The target is a rubrerythrin diiron-binding domain-containing protein from Chloroflexota, possibly a single domain of it. The site is a mostly helical surface in the C-terminal half of the chain, and the binder is a helical miniprotein of 76 residues. Every structure here is modelled, and every verdict on binding is a prediction drawn from the modelled interface, with nothing measured.

Target: MSNEATITELLELAIAAEKATEKLYRGLEAKFAHHQEVADFWGKYAAEEAGHVQWLERLRDTSNPKQLSAPADPIKLKDARKVLQFSVENTLKEVKNLEDAYQLVNDLENSETYAILEFLITNFSQEETRSFLRSQLNDHIAKLTTGFPTQFRSAIRRRAVEALE

Starting design: SEEAERETRLFVLGMKLAHLYIDSLGEENADRILERIAEILGGERRIARRAVNLYREARRDGDERLLGAARRAAAQ

Structure prediction before any mutation:
């Protein structure tokens, strides 16, 4: 199997990245089970990643094979491979507290994965489906900064101010 | 603990650097700035990420308390 150059490979890399991210968020859900509101947030986030996997798999299964065989942007392929370089298990071990988890998820959600998904939505989804998928992706990303339990964000900031002062 | 104190010192330095670089170079450069700060912190990428991302969030939210604390610390 060639690892080169096609939309099929980009799509498979995106699926793998979203699956790894789902596993990571499930791991965070388990790790923070003693903070129910936080665990619930990570569980909802994991479910949304599972939805992304299902959508990508449907794209793979329903797209024109000639379109999937077309060359993919080498930069996007490189970015997708970079996203997959982490180990879920080792990354979870390195998360020592809630601030670590929040910043890790923030980094992942602001990574090159967004641009890859946006490209796939723009070029491989139907017009009416495209608007819905973009809305779901944007809501998912925004939810971290606007929907994470406020009391835990406030505590993280308070501790930072105390350390700086 | 000694390790916890070291991590706090590195975090504080990371916040000072985030203030200095992001304020002057702009938030769109934050990922490049993160890599530079991680180098300055001796390869402590996790701590650099913590500082840079927290500073970026504070800027987006207009959190004057955190931004002011970082600015005052950087001036010393």
């Amino acid at each position: 199997m060639s690892n080169e150059a096609t939309i099929t490979e980009l799509l498979e890399l995106a699926i793998a990245a979203e699956k790894a991210t789902e596993k990571l968020y499930r791991g965070l859900e388990a790790k923070f089970a003693h903070h129910q509101e936080v665990a619930d947030f990570w569980g909802k986030y994991a479910a949304e990643e599972a939805g992304h996997v299902q959508w990508l798999e449907r794209l793979r299964d329903t797209s024109n094979p000639k379109q999937l065989s077309a060359p993919a942007d080498p930069i996007k392929l490189k970015d997708a491979r970079k996203v997959l370089q982490f180990s879920v298990e080792n990354t979870l071990k390195e998360v020592k507290n809630l601030e670590d988890a929040y910043q890790l998820v923030n980094d992942l959600e602001n990574s090159e994965t967004y641009a890859i998904l946006e490209f796939l939505i723009t070029n491989f989804s139907q017009e009416e489906t495209r608007s819905f998928l973009r809305s779901q992706l944007n809501d998912h990303i925004a939810k971290l900064t606007t929907g994470f339990p406020t009391q835990f964000r406030s505590a993280i900031r308070r501790r930072a101010v105390e350390a700086l002062e | 603990s000694e390790e916890a104190e070291r991590e706090t010192r590195l975090f504080v330095l990371g916040m000072k650097l985030a203030h200095l670089y992001i304020d002057s170079l702009g938030e769109e450069n934050a990922d490049r700035i993160l890599e530079r700060i991680a180098e300055i912190l001796g390869g402590e990428r996790r701590i650099a990420r913590r500082a840079v991302n927290l500073y970026r969030e504070a800027r987006r939210d207009g959190d004057e308390r955190l931004l002011g604390a970082a600015r005052r610390a950087a001036a010393q």

At the start, the binder's first and fourth helices cover a nonpolar patch formed by target A160, V161, A163 and L164. Its third helix and the following loop face charged target residues, including E99, D100, D107, R153 and R157. Each mutant is built on the working design, the best so far, and compared with it.

F11Y changes a first-helix phenylalanine that rests on target A160. Relative to the working design, it leaves the predicted association about the same, and F11 stays. The tyrosine only grazes A160, while binder M15 moves onto that residue and binder L66 leaves it. The added hydroxyl seems to be accommodated without benefit.

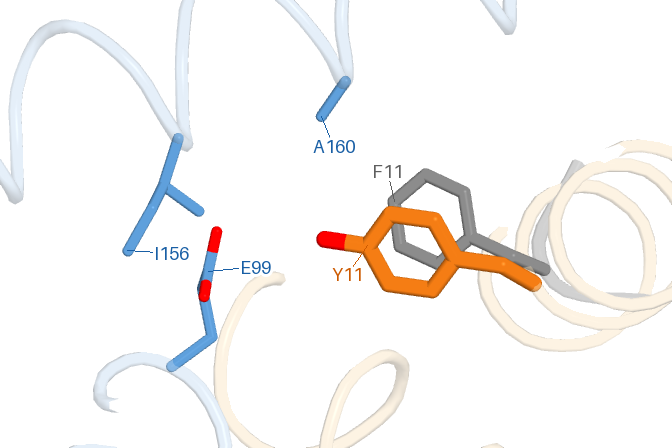
F11Y near target E99, I156 and A160, with the old side chain gray, the new one orange and target residues blue. The close-ups each come from a single predicted structure, whose polar contacts are dashed; some don't hold up in repeat predictions, and the text doesn't count them.

A70L enlarges a fourth-helix alanine that lightly touches target L164. The binder ends up with weaker predicted binding, so A70 is kept. The model cannot place this mutant with confidence, which leaves its contacts unknown. There may be too little room for leucine here.

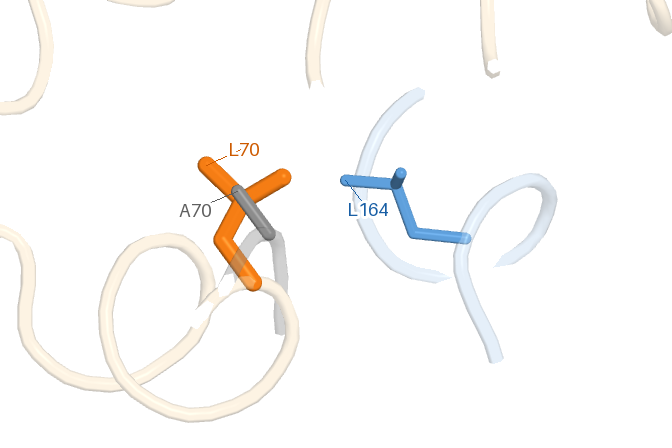
A70L laid onto the working design's pose, beside target L164.

A73V sits one turn further along, at another alanine that just reaches target L164. Introducing it is expected to raise binding, and it joins the working design. The valine packs against L164, and binder V12 shifts there from target A163, although binder R72 loses its salt bridge to target E165. A modest increase in nonpolar bulk probably improves the fit around the target's leucine.

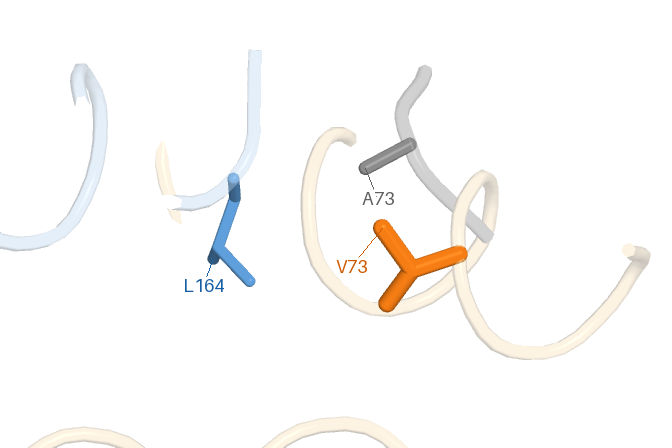
A73V beside target L164.

L34K replaces a second-helix leucine in marginal contact with target D107. Against the working design, it is predicted to make a better binder and is carried forward. The lysine forms a salt bridge with D107, and binder E57 moves its hydrogen bond from target N106 to Y102. The likely gain is that a carboxylate now has a positive partner in place of a hydrocarbon.

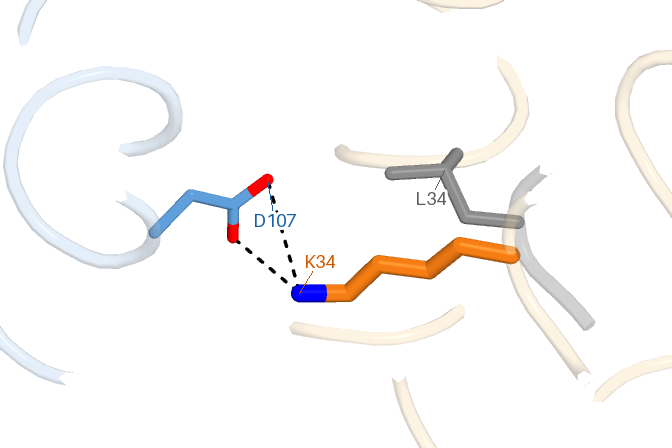
L34K beside target D107.

D31R reverses the charge of a second-helix aspartate lying near the like-charged target E112. The prediction puts it far below the working design, which keeps D31. No reliable pose emerges. Removing an apparent repulsion might have been expected to help, and the contacts do not explain the result.

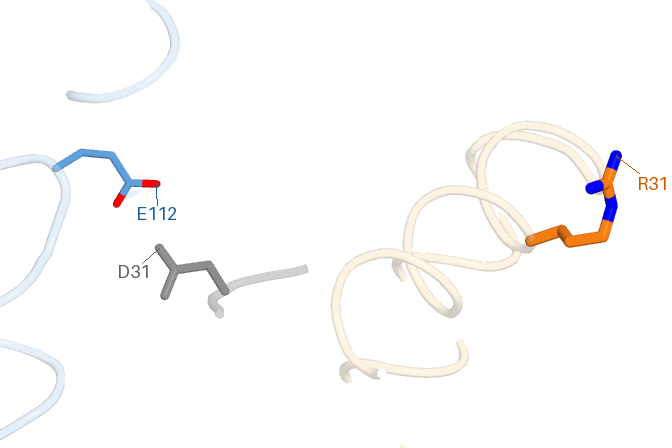
D31R laid onto the working design's pose, near target E112.

R46E changes a third-helix arginine that lies against target K96 and D100, sharing a charge with the former and forming a salt bridge with the latter. With this mutation, the modelled binder appears to hold the target far less tightly, and R46 stays. The mutant's placement is uncertain. Glutamate could complement K96, but it would also face D100, and that acid is probably the more important neighbor.

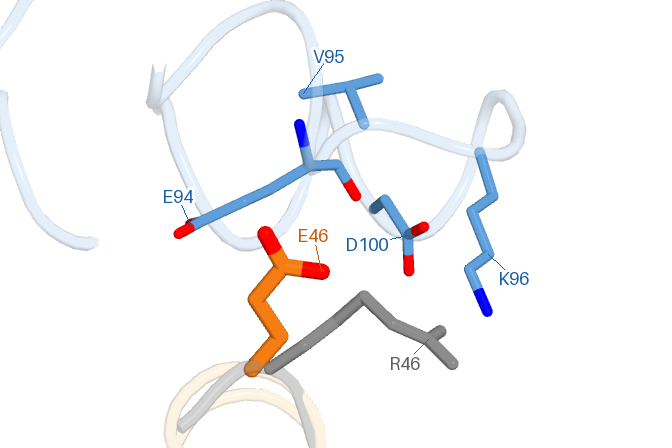
R46E laid onto the working design's pose, with target E94, V95, K96 and D100.

R50K swaps a third-helix arginine that packs and forms a salt bridge with target E99, close to the positive target R159. The predicted association weakens, so the arginine remains. Lysine keeps the packing and the salt bridge and avoids R159, so the contacts offer no clear reason. Arginine's broad guanidinium group may simply engage the glutamate better.

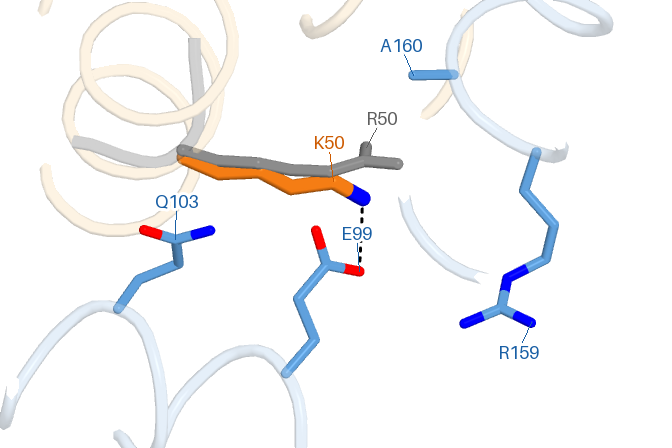
R50K among target E99, Q103, R159 and A160.

D63I replaces an aspartate in the loop before the fourth helix, where it pairs with target R157. Binding comes out much worse in the prediction, and the mutation is dropped. The model finds no dependable pose. Isoleucine cannot balance the arginine's charge, and its branched side chain may also fit the loop poorly.

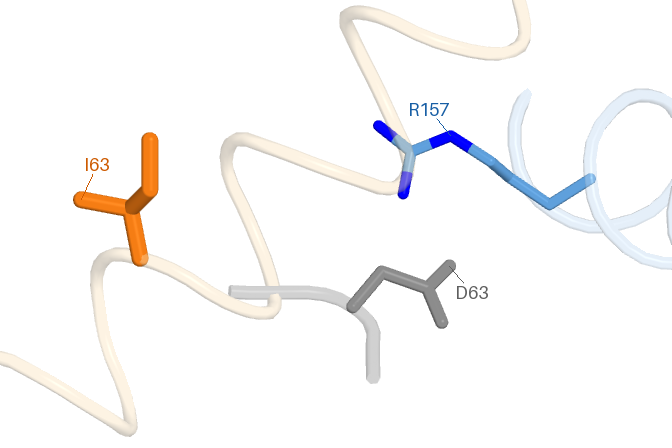
D63I laid onto the working design's pose, beside target R157.

M15L alters a first-helix methionine packed against target L164. Introducing it is expected to lower binding, and M15 is retained. Leucine still reaches L164, but nearby contacts shift: binder V12 picks up target A163, binder F11 loses it, and binder L66 comes off target A160. The flexible, unbranched methionine probably fits this cluster more easily.

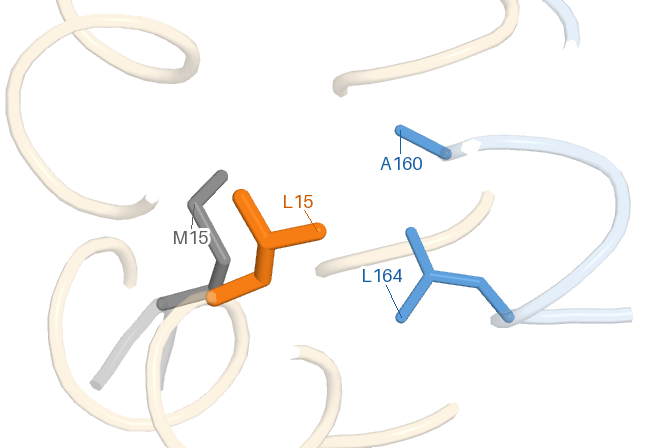
M15L with target A160 and L164.

L66D changes a fourth-helix leucine that covers target A160 and V161. The mutant is predicted to be a far poorer binder and is set aside. It cannot be confidently positioned on the target. Although target R157 is nearby, aspartate would presumably sacrifice nonpolar packing and press a charge against a hydrophobic surface.

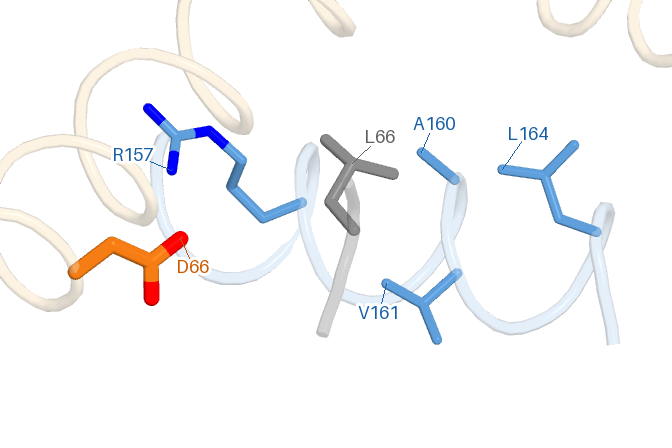
L66D laid onto the working design's pose, with target R157, A160, V161 and L164.

V52F enlarges a third-helix valine that has no consistent contact with the target. The prediction places it above the working design, and it is adopted. The phenylalanine makes no steady contact either, but its neighbors change. Binder N53 now packs against target N106, binder R56 against target N110, and binder E57 forms a salt bridge with target R153. Salt bridges from binder E7 to target K96 and binder R49 to target D107 disappear, as does a hydrogen bond from N53 to target Q103. The effect seems indirect, perhaps through the ring adjusting how the third helix sits.

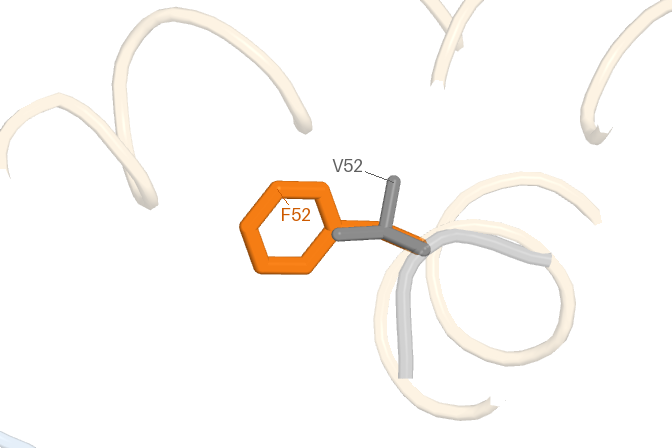
V52F, with no target residue close enough to be drawn.

D31R is now tried on this new working design, where the aspartate forms a salt bridge with target K82. The binder appears to bind less tightly in the model, and D31 again stays. This time the arginine is seen pairing with target E112, while binder N53 and R56 lose their packing on target N106 and N110. Arginine does worse in both backgrounds, so a nearby acid is evidently not enough to favor it. It may disturb how the binder sits.

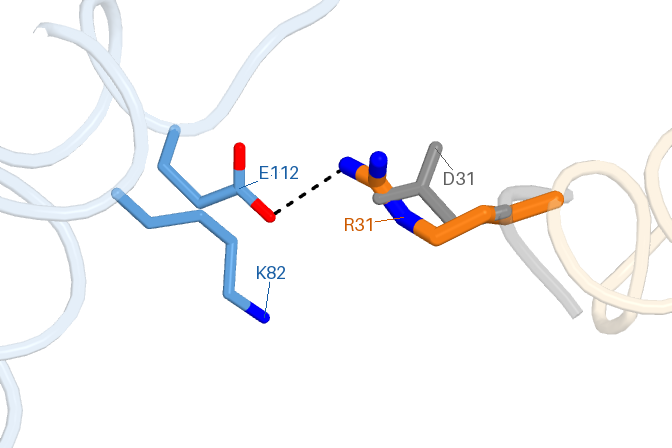
D31R with target K82 and E112.

N29D adds a negative charge at a loop position with no lasting target contact. Relative to the working design, the computed association is weaker, and N29 is kept. The aspartate also stays clear of the target. Binder R49 regains its salt bridge to target D107, but N53 comes off target N106, and binder R56 and R60 lose target N110. A small change in the loop may be passed along to the third helix.

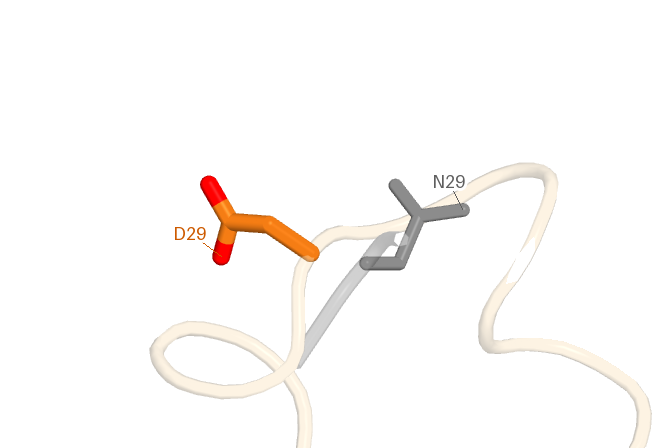
N29D, with no target residue near enough to show.

S24V replaces a first-helix serine that likewise has no regular contact with the target. It ends up binding worse in the prediction and is not kept. Valine makes no steady contact, and the changes elsewhere are gains, from binder R49 to target D107 and binder N53 to target Q103. The contacts do not account for this outcome.

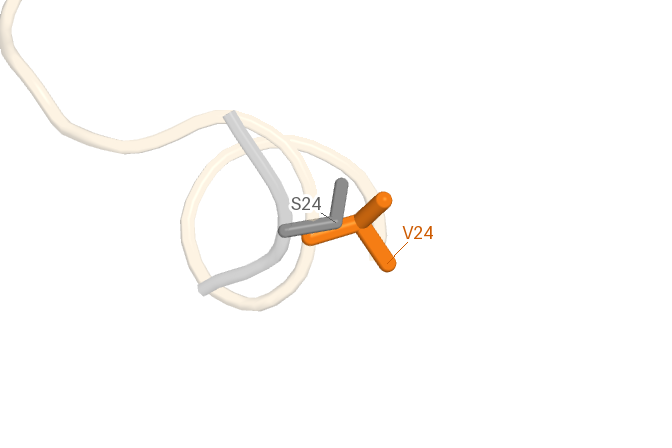
S24V, with no target residue within drawing range.

E57A trims a third-helix glutamate that hydrogen-bonds to target Y102, packs against Y102, T145 and R157, and forms salt bridges with R153 and R157. Introducing it is expected to reduce binding, so E57 remains. Alanine only brushes R157, and the binder's contacts with target N106 and N110 also recede, though binder E7 and R49 recover their salt bridges. Both the reach and the charge of glutamate probably matter here.

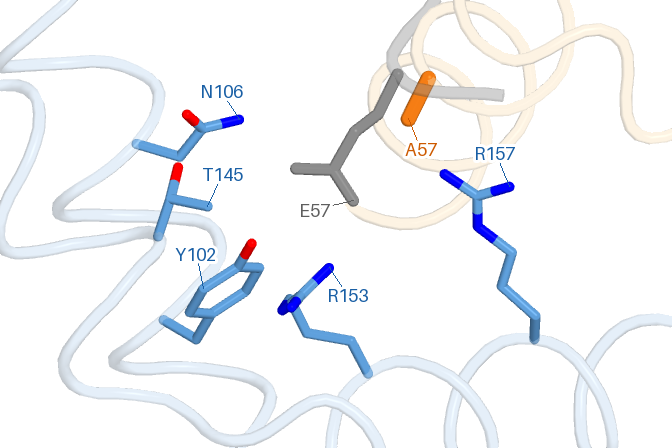
E57A among target Y102, N106, T145, R153 and R157.

K34L restores the original leucine in place of the lysine that pairs with target D107. Against the working design, it is predicted to give a much poorer binder, and K34 stays. Leucine makes only slight contact with D107. Binder N53 loses its hydrogen bond to that residue, and binder R56 and R60 lose target N110. Together with the earlier forward mutation, this suggests that the lysine's salt bridge helps secure this side of the interface.

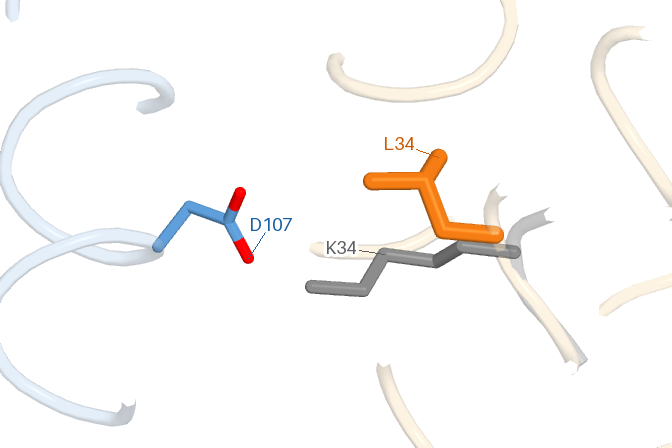
K34L beside target D107.

The best design overall is L34K+V52F+A73V. It is predicted to bind far better than the starting design, with a confidently modelled interface.

Final design: SEEAERETRLFVLGMKLAHLYIDSLGEENADRIKERIAEILGGERRIARRAFNLYREARRDGDERLLGAARRVAAQ

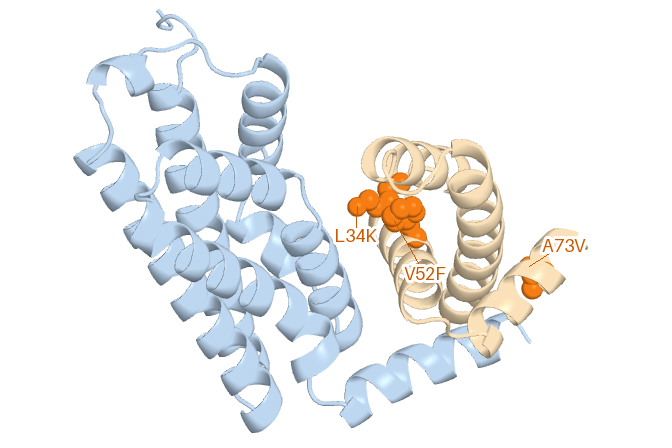
The final complex, with the target pale blue, the binder pale orange and the side chains that differ from the start as orange spheres.

The predictions favor a binder that fits this target's nonpolar patch closely and matches the charges around it. Target A160, V161, A163 and L164 are best covered by hydrophobic side chains: an aromatic ring at binder position 11, methionine at 15, leucine at 66 and valine at 73, with 70 left small. Target D107, D100 and E99 call for positive partners, namely binder K34, R46 and R50, with arginine preferred over lysine at 50. Target R153 and R157 call for acids, supplied by binder E57, D61 and D63, of which D61 is untested. Binder N53, R56 and R60 line target Q103, N106 and N110, and phenylalanine at binder position 52 appears to support them indirectly.

The models disfavor a charge at binder position 66, an acid at 46, arginine in place of D31, and nonpolar replacements for K34, E57 or D63. They also caution against treating positions away from the target as free to change, since both S24V and N29D lower predicted binding.